A phenylalanine sits on a helix of the target, an RNA 2',3'-cyclic phosphodiesterase from Alphaproteobacteria, beside a stretch of small and nonpolar residues. A 67-residue minibinder lays its strands across this site. Every structure and binding outcome here is computed, and none is measured.

Target: MIRAFLGIDLPHAVRGACLVQQFLLPLPRKLDPETLHLTLVFLGTCPESALKAAHDGFETLREPGFPLSLQGLGLFGKRRPHTAWAGLAPSESLRRLQAKVETIARRAGCPVDARKFAPHVSLGRFSPPGPADTARLERAVAMGAGFRTDPWEVTELTLWRSHLTGKGAQHEVLAHYPLACTPPT

Starting binder: RDLDLSRFGIEPSQVESIQVFSDDIVVVRARIRDGDRLRFAYILFVRQPDGRWKPDLNPNGRIYLLR

Predicted structure:
């Protein structure tokens, strides 16, 4: 049984920008900057046979590369926030790609969640803080509404194995899937 | 004033990139020794009110490593 997910890695400049946001936000707990990523589909804890079938499906991808940028900050958890994240600028290419890889994963037999895709890069994951600290966090996130990065070209997808430890998740690359060259505009 | 990375044990040959976000905030990507291995790490440096630069490390003092 292997816990895995497919996603998009961040270029170093974008990861640096996220590190600055992790510093500026009063996060109760920050994620390791090396683990920051955009998840397209969480495959769950899969038998190796299902993971192999998903891998074979992902190798058939012929989708073109596309630009992506981070935009805005947010929280999951409503009144009891448990996750702080950086958002993505709207991208139809991202939406179409995510739908395709999700379908591949389901057909392979991976236990893919039915929830709607909400593109984000998690910056911190934590037990909800008390009311005063929640208010501070909410204000800091609102102040960061103008956060954005320059766009980068997404040229590949990455399949990661996730190891849960006492100190948080550790990720191991299992495969890369290059995207097709983008035609000149 | 200027950030002197050698004061923090980081030689110029270890530096992969430097991103300047403001007069007071710089992110350095460098090769750092982790036991017997060299690994890439991101180190946030913040200039203090007295002008000194300090690295911002998590409570474990870990420098983040790239694969």
């Amino acid at each position: 049984m292997i816990r895995a997910f497919l996603g998009i890695d961040l270029p170093h400049a974008v990861r640096g920008a996220c590190l600055v946001q992790q510093f500026l936000l009063p996060l109760p707990r920050k994620l390791d900057p090396e683990t920051l990523h955009l998840t397209l589909v969480f495959l769950g804890t899969c038998p190796e046979s299902a993971l192999k079938a998903a891998h074979d499906g992902f190798e058939t991808l012929r989708e073109p590369g596309f630009p992506l940028s981070l935009q805005g900050l947010g929280l999951f958890g409503k009144r009891r926030p448990h996750t702080a994240w950086a958002g993505l600028a709207p991208s139809e290419s991202l939406r179409r790609l995510q739908a395709k890889v999700e379908t591949i994963a389901r057909r392979a037999g991976c236990p893919v969640d039915a929830r709607k895709f909400a593109p984000h890069v998690s910056l911190g994951r934590f037990s909800p803080p008390g009311p005063a600290d929640t208010a501070r966090l909410e204000r800091a996130v609102a102040m960061g509404a103008g956060f954005r990065t320059d766009p980068w070209e997404v040229t590949e997808l990455t399949l990661w194995r996730s190891h849960l430890t006492g100190k948080g998740a550790q990720h191991e690359v299992l495969a890369h899937y290059p995207l097709a060259c983008t035609p000149p505009t | 004033r200027d950030l002197d990375l050698s004061r923090f044990g980081i030689e110029p040959s270890q530096v992969e990139s430097i991103q300047v976000f403001s007069d007071d905030i710089v992110v350095v990507r460098a090769r750092i020794r982790d036991g017997d291995r060299l690994r890439f790490a991101y180190i946030l440096f913040v200039r203090q009110p007295d002008g000194r630069w300090k690295p911002d490390l998590n409570p474990n003092g870990r420098i983040y490593l790239l694969r």

Each step makes swaps in the template, the best binder so far.

Step 1. Binder Q19 hydrogen-bonds to the backbone of target A13, and binder F21 covers target G16, A17 and V20. Do Q19D and F21H hurt binding?

Result: Yes, they hurt predicted binding, and the template stays. No reliable pose emerges. Aspartate may be too short for the hydrogen bond, and histidine too polar for this patch.

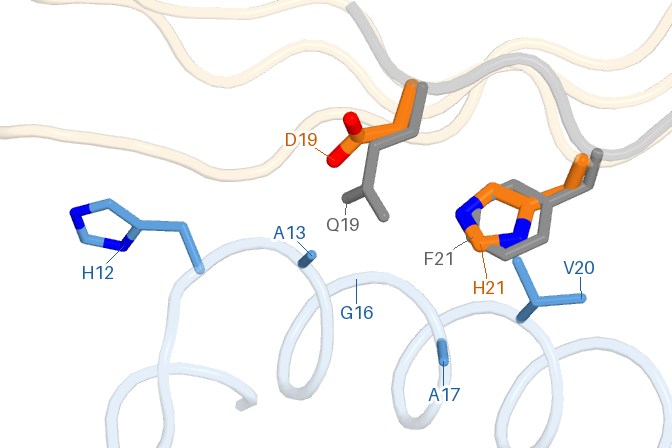
Q19D and F21H near target H12, A13, G16, A17 and V20, with old side chains gray, new ones orange and target residues blue. Only one of the repeated predictions is pictured each time, with dashes for its possible hydrogen bonds; some don't hold up in repeat predictions, and the text doesn't count them.

Step 2. Binder R29 hydrogen-bonds to target H12, while binder D56 touches target F23 and forms a salt bridge with K30. Do R29Y and D56H improve or worsen binding?

Result: They improve predicted binding and enter the template. Y29 rests against target H12 and H56 against F23, while binder L44 loses target L19. Packing ring against ring may outweigh the lost polar bonds, though neither swap is tested alone.

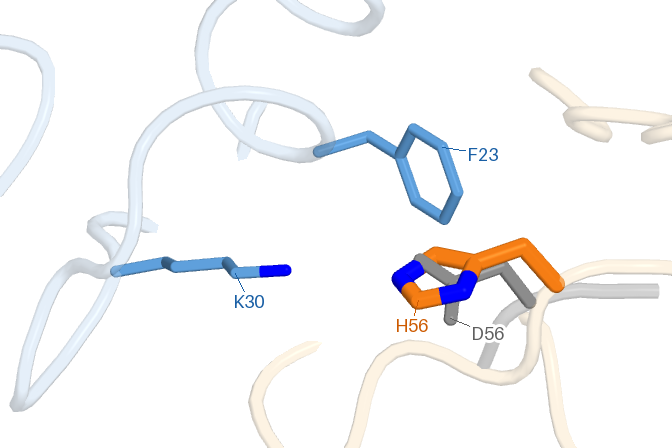
D56H beside target F23 and K30.

Step 3. Binder V27 touches target L19, binder L44 touches target F23, and binder N60 has no steady partner. What do V27I, L44V and N60S do to binding?

Result: Predicted binding is greatly reduced, so the template stays. The binder finds no dependable placement. Enlarging one side chain and shortening another may spoil the fit against the helix.

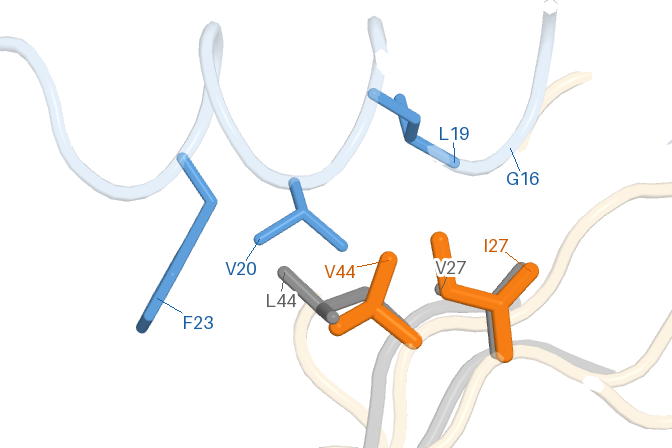
V27I and L44V near target G16, L19, V20 and F23.

Step 4. Binder I25 meets target V20, and binder H56 meets target F23. Binder Y42 hydrogen-bonds to target H12 and touches R15 and E34. Would you keep or drop I25F, Y42W and H56A?

Result: Drop them; predicted binding suffers. F25 adds target F23 and L24, W42 hydrogen-bonds to target E34 instead of H12, and A56 still touches F23. Binder Q19 loses its backbone bond, suggesting that the larger rings shift the binder.

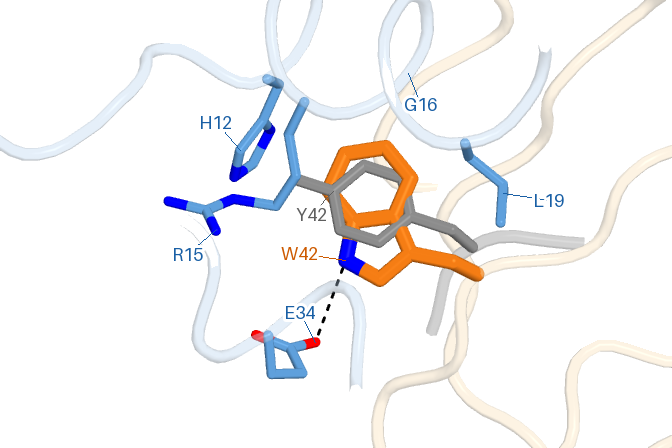
Y42W among target H12, R15, G16, L19 and E34.

Step 5. In the template, neither N60 in a loop nor L66 on a strand touches the target steadily. Are N60E and L66V deleterious?

Result: No, they are predicted to be advantageous and join the template. V66 lies against target E34, while E60 has no steady partner. Valine suits strands and may seat this one better, but either swap could be responsible.

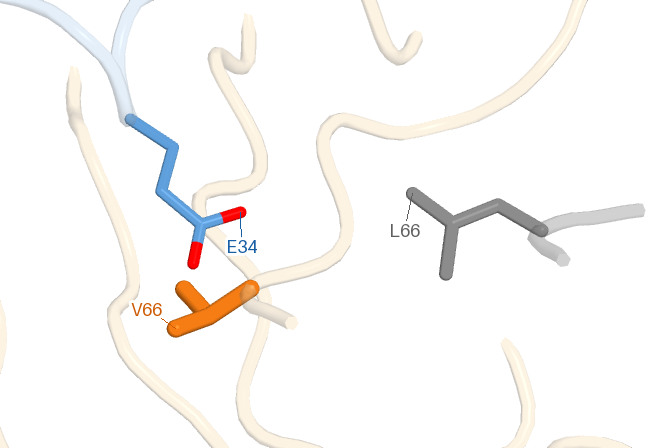
L66V beside target E34, with the old binder laid onto the new pose.

Step 6. Binder V66 touches target E34, while binder loop residues G9 and N58 make no lasting contact. Do G9D, N58D and V66I hurt binding?

Result: Yes, predicted binding falls sharply, and the template stays. I66 gains a backbone hydrogen bond with target E34, so the contacts do not explain the loss. The aspartates find no partner and might disturb their loops.

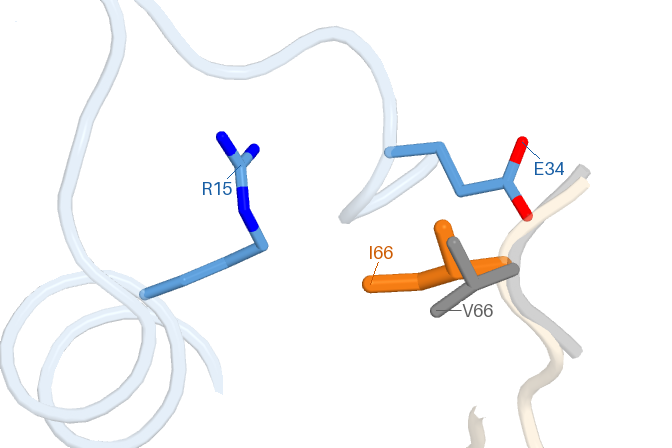
V66I near target R15 and E34.

Step 7. Binder V27 now grazes target G16 and V20, binder L44 meets target F23, and binder Y64 covers target L19 and P33. Do V27S, L44E and Y64F improve or worsen binding?

Result: They greatly worsen predicted binding and are discarded. No convincing pose forms. A likely cost is placing a hydroxyl and a charge against the nonpolar face of the helix.

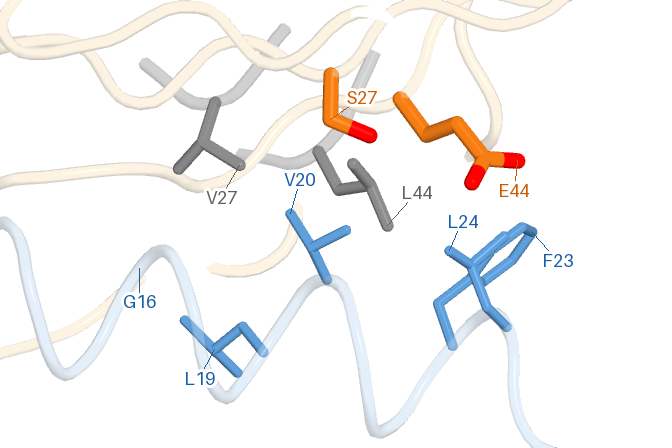
L44E and V27S near target G16, L19, V20, F23 and L24.

Step 8. Binder strand residues I43 and F45 have no steady target contacts. What is the binding consequence of I43V and F45Y?

Result: Predicted binding is essentially unaltered, and the template stays. Neither new residue engages the target, probably because both face away. Binder R39 gains a salt bridge with target E34, and binder Y42 a bond to the target H12 backbone, without evident benefit.

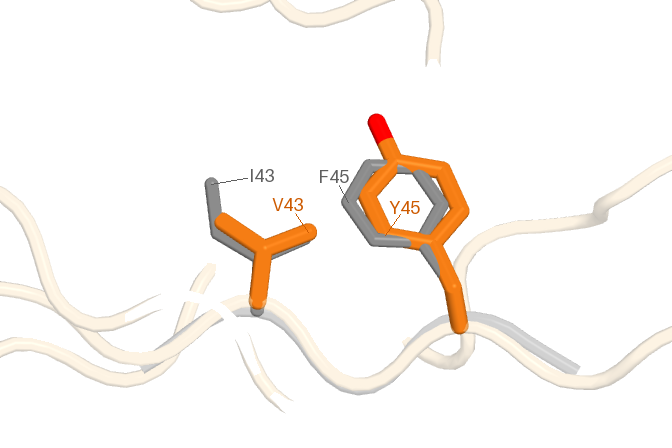
I43V and F45Y, with no target residue close enough to draw.

Step 9. Binder Y29 and Y42 both hydrogen-bond to target H12 in this template, and Y42 also covers target R15, G16 and L19. Binder R67 makes a backbone hydrogen bond with target E34. Would you keep or drop Y29L, Y42E and R67L?

Result: Drop them; predicted binding suffers badly. The pose becomes uncertain, plausibly because both rings around target H12 are gone and glutamate cannot replace a tyrosine's broad packing.

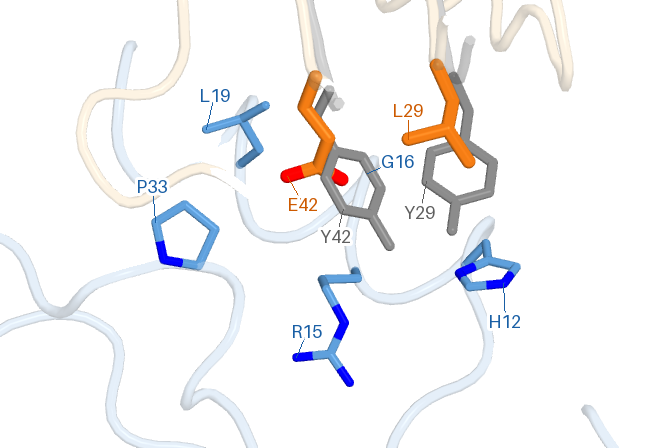
Y42E and Y29L laid onto the earlier design's pose, near target H12, R15, G16, L19 and P33.

Step 10. Binder L38 and I43 share a strand, and neither holds a target contact. Are L38E and I43V deleterious?

Result: Yes, they are predicted to be deleterious, so the template stays. Neither new residue reaches the target, and binder I25 gains target L24, which leaves the decline unexplained.

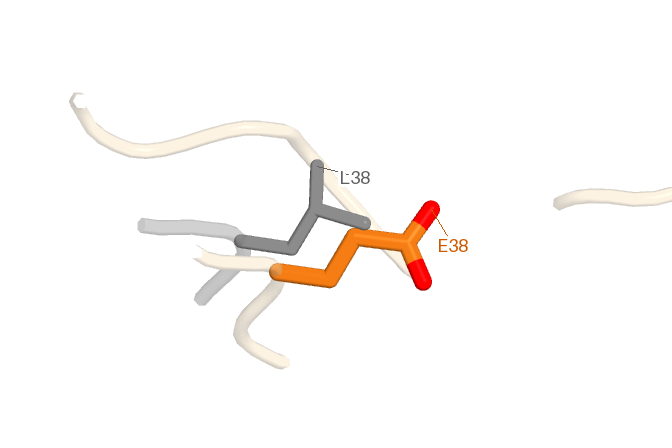
L38E, with no target residue close enough to draw.

Step 11. Binder R1 at the chain's start and strand residues I32 and L38 all lack steady target partners. Do R1M, I32V and L38E hurt binding?

Result: No, they help predicted binding greatly, and this becomes the template. None contacts the target steadily, but binder I25 gains target L24 and binder Y42 bonds to the target H12 backbone. The effect is presumably indirect. L38E also appears in the losing step 10, so no single swap earns the credit.

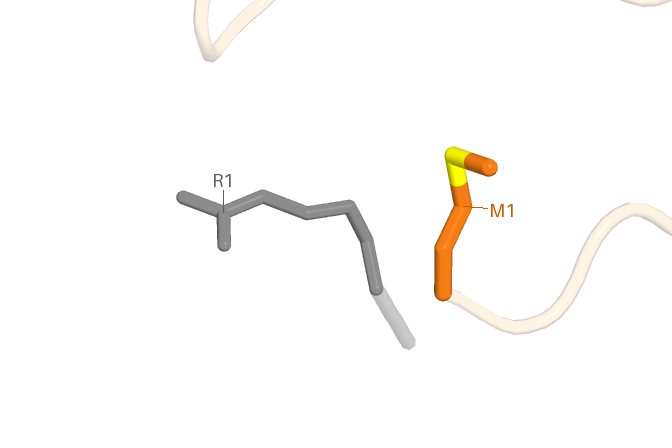
R1M, with no target residue close enough to draw.

Step 12. Binder V66 rests on target E34, while binder F40 and I43 make no regular contact. Do F40Y, I43V and V66I improve or worsen binding?

Result: Neither; the prediction looks neutral, and the template stays. I66 spreads over target R15, P33 and E34 without a net gain. Its tolerance here suggests that the loop aspartates contribute to the loss in step 6.

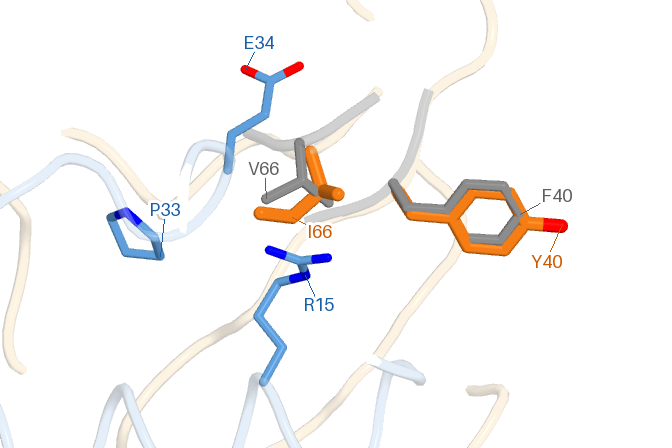
V66I and F40Y with target R15, P33 and E34.

Step 13. Binder Q19 bonds to the target A13 backbone, binder F21 covers target G16, A17 and V20, and binder L65 brushes target D32 and E34. What do Q19L, F21I and L65Y do to binding?

Result: Predicted binding is much reduced, and the template stays. No trustworthy pose appears. Leucine's side chain cannot hydrogen-bond, and isoleucine probably covers the flat glycine and alanine patch less well than a ring.

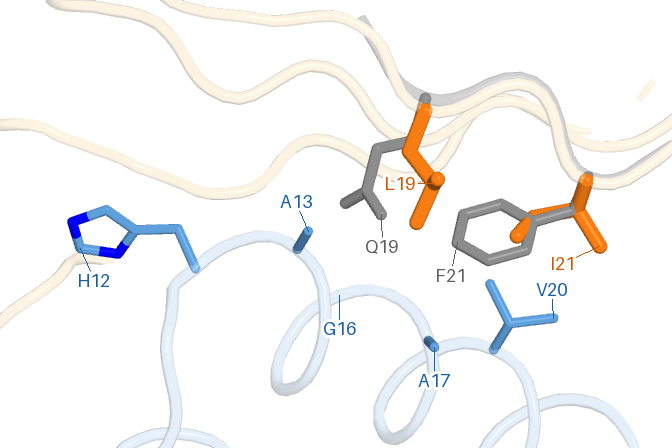
Q19L and F21I near target H12, A13, G16, A17 and V20.

Step 14. Binder I25 touches target V20, F23 and L24, and binder L44 also meets F23. Would you keep or drop I25Y and L44I?

Result: Drop them; predicted binding suffers heavily. Y25 loses target V20, and I44 trades target F23 for L19. Side-chain shape seems to matter here, since even leucine's isomer packs differently in this variant.

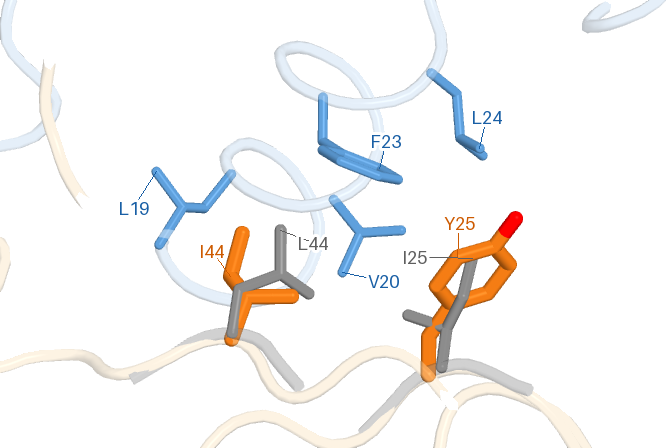
I25Y and L44I near target L19, V20, F23 and L24.

Step 15. Binder S17 skims target H12, and binder Q19 bonds to the target A13 backbone. Are S17Q and Q19E deleterious?

Result: Yes, they are deleterious in the prediction, and the template stays. Q17 has no steady contact and E19 only grazes target A13. Binder F21 loses target G16, although binder Y29 and F40 gain contacts. Glutamate lacks glutamine's amide donor, which probably costs the backbone bond.

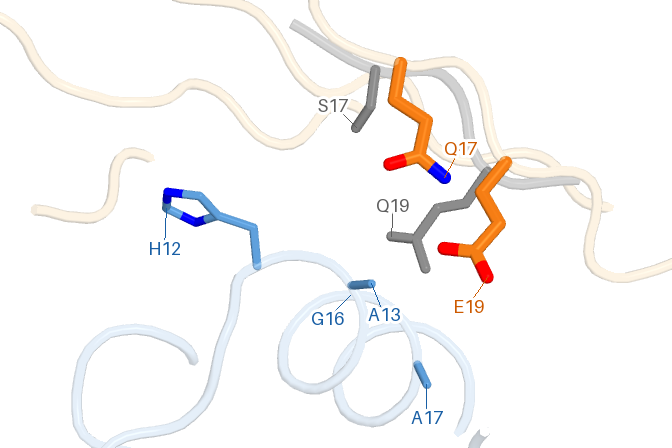
Q19E and S17Q near target H12, A13, G16 and A17.

The best design is the template from step 11, carrying R1M, R29Y, I32V, L38E, D56H, N60E and L66V. It is predicted to bind far better than the starting binder, with a confidently modelled interface.

Final binder: MDLDLSRFGIEPSQVESIQVFSDDIVVVYARVRDGDRERFAYILFVRQPDGRWKPHLNPEGRIYLVR

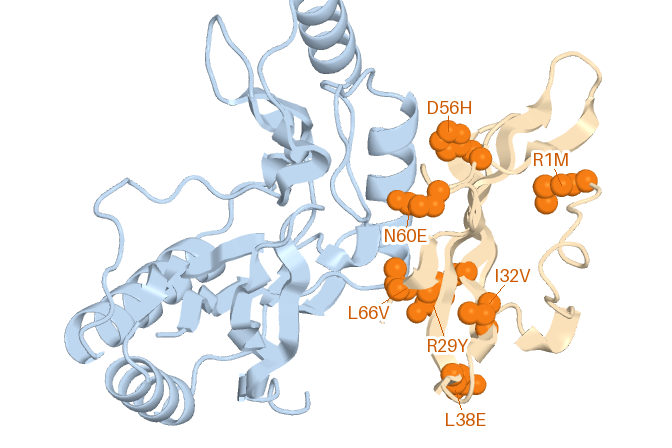
The final complex, with the target pale blue, the binder pale orange and side chains that differ from the start as orange spheres.

The predictions favor a closely fitted nonpolar face against the target helix. Binder F21 supplies a flat ring over target G16, A17 and V20, and binder I25 a branched side chain against target V20, F23 and L24. Binder L44, V46 and H56 gather around target F23.

Around that center, they favor tyrosines at binder positions 29 and 42 beside target H12, and an amide at binder position 19 for the target A13 backbone. Binder Y64 covers target L19 and P33, while binder R39, V66 and R67 meet target E34 through a salt bridge, packing and a backbone bond.

They disfavor variants that put acids at binder positions 19, 42 or 44, place large rings at 25, or replace F21 or L44, although these swaps all come in company. Extra contacts alone do not ensure better predicted binding, and swaps away from the interface can move it either way.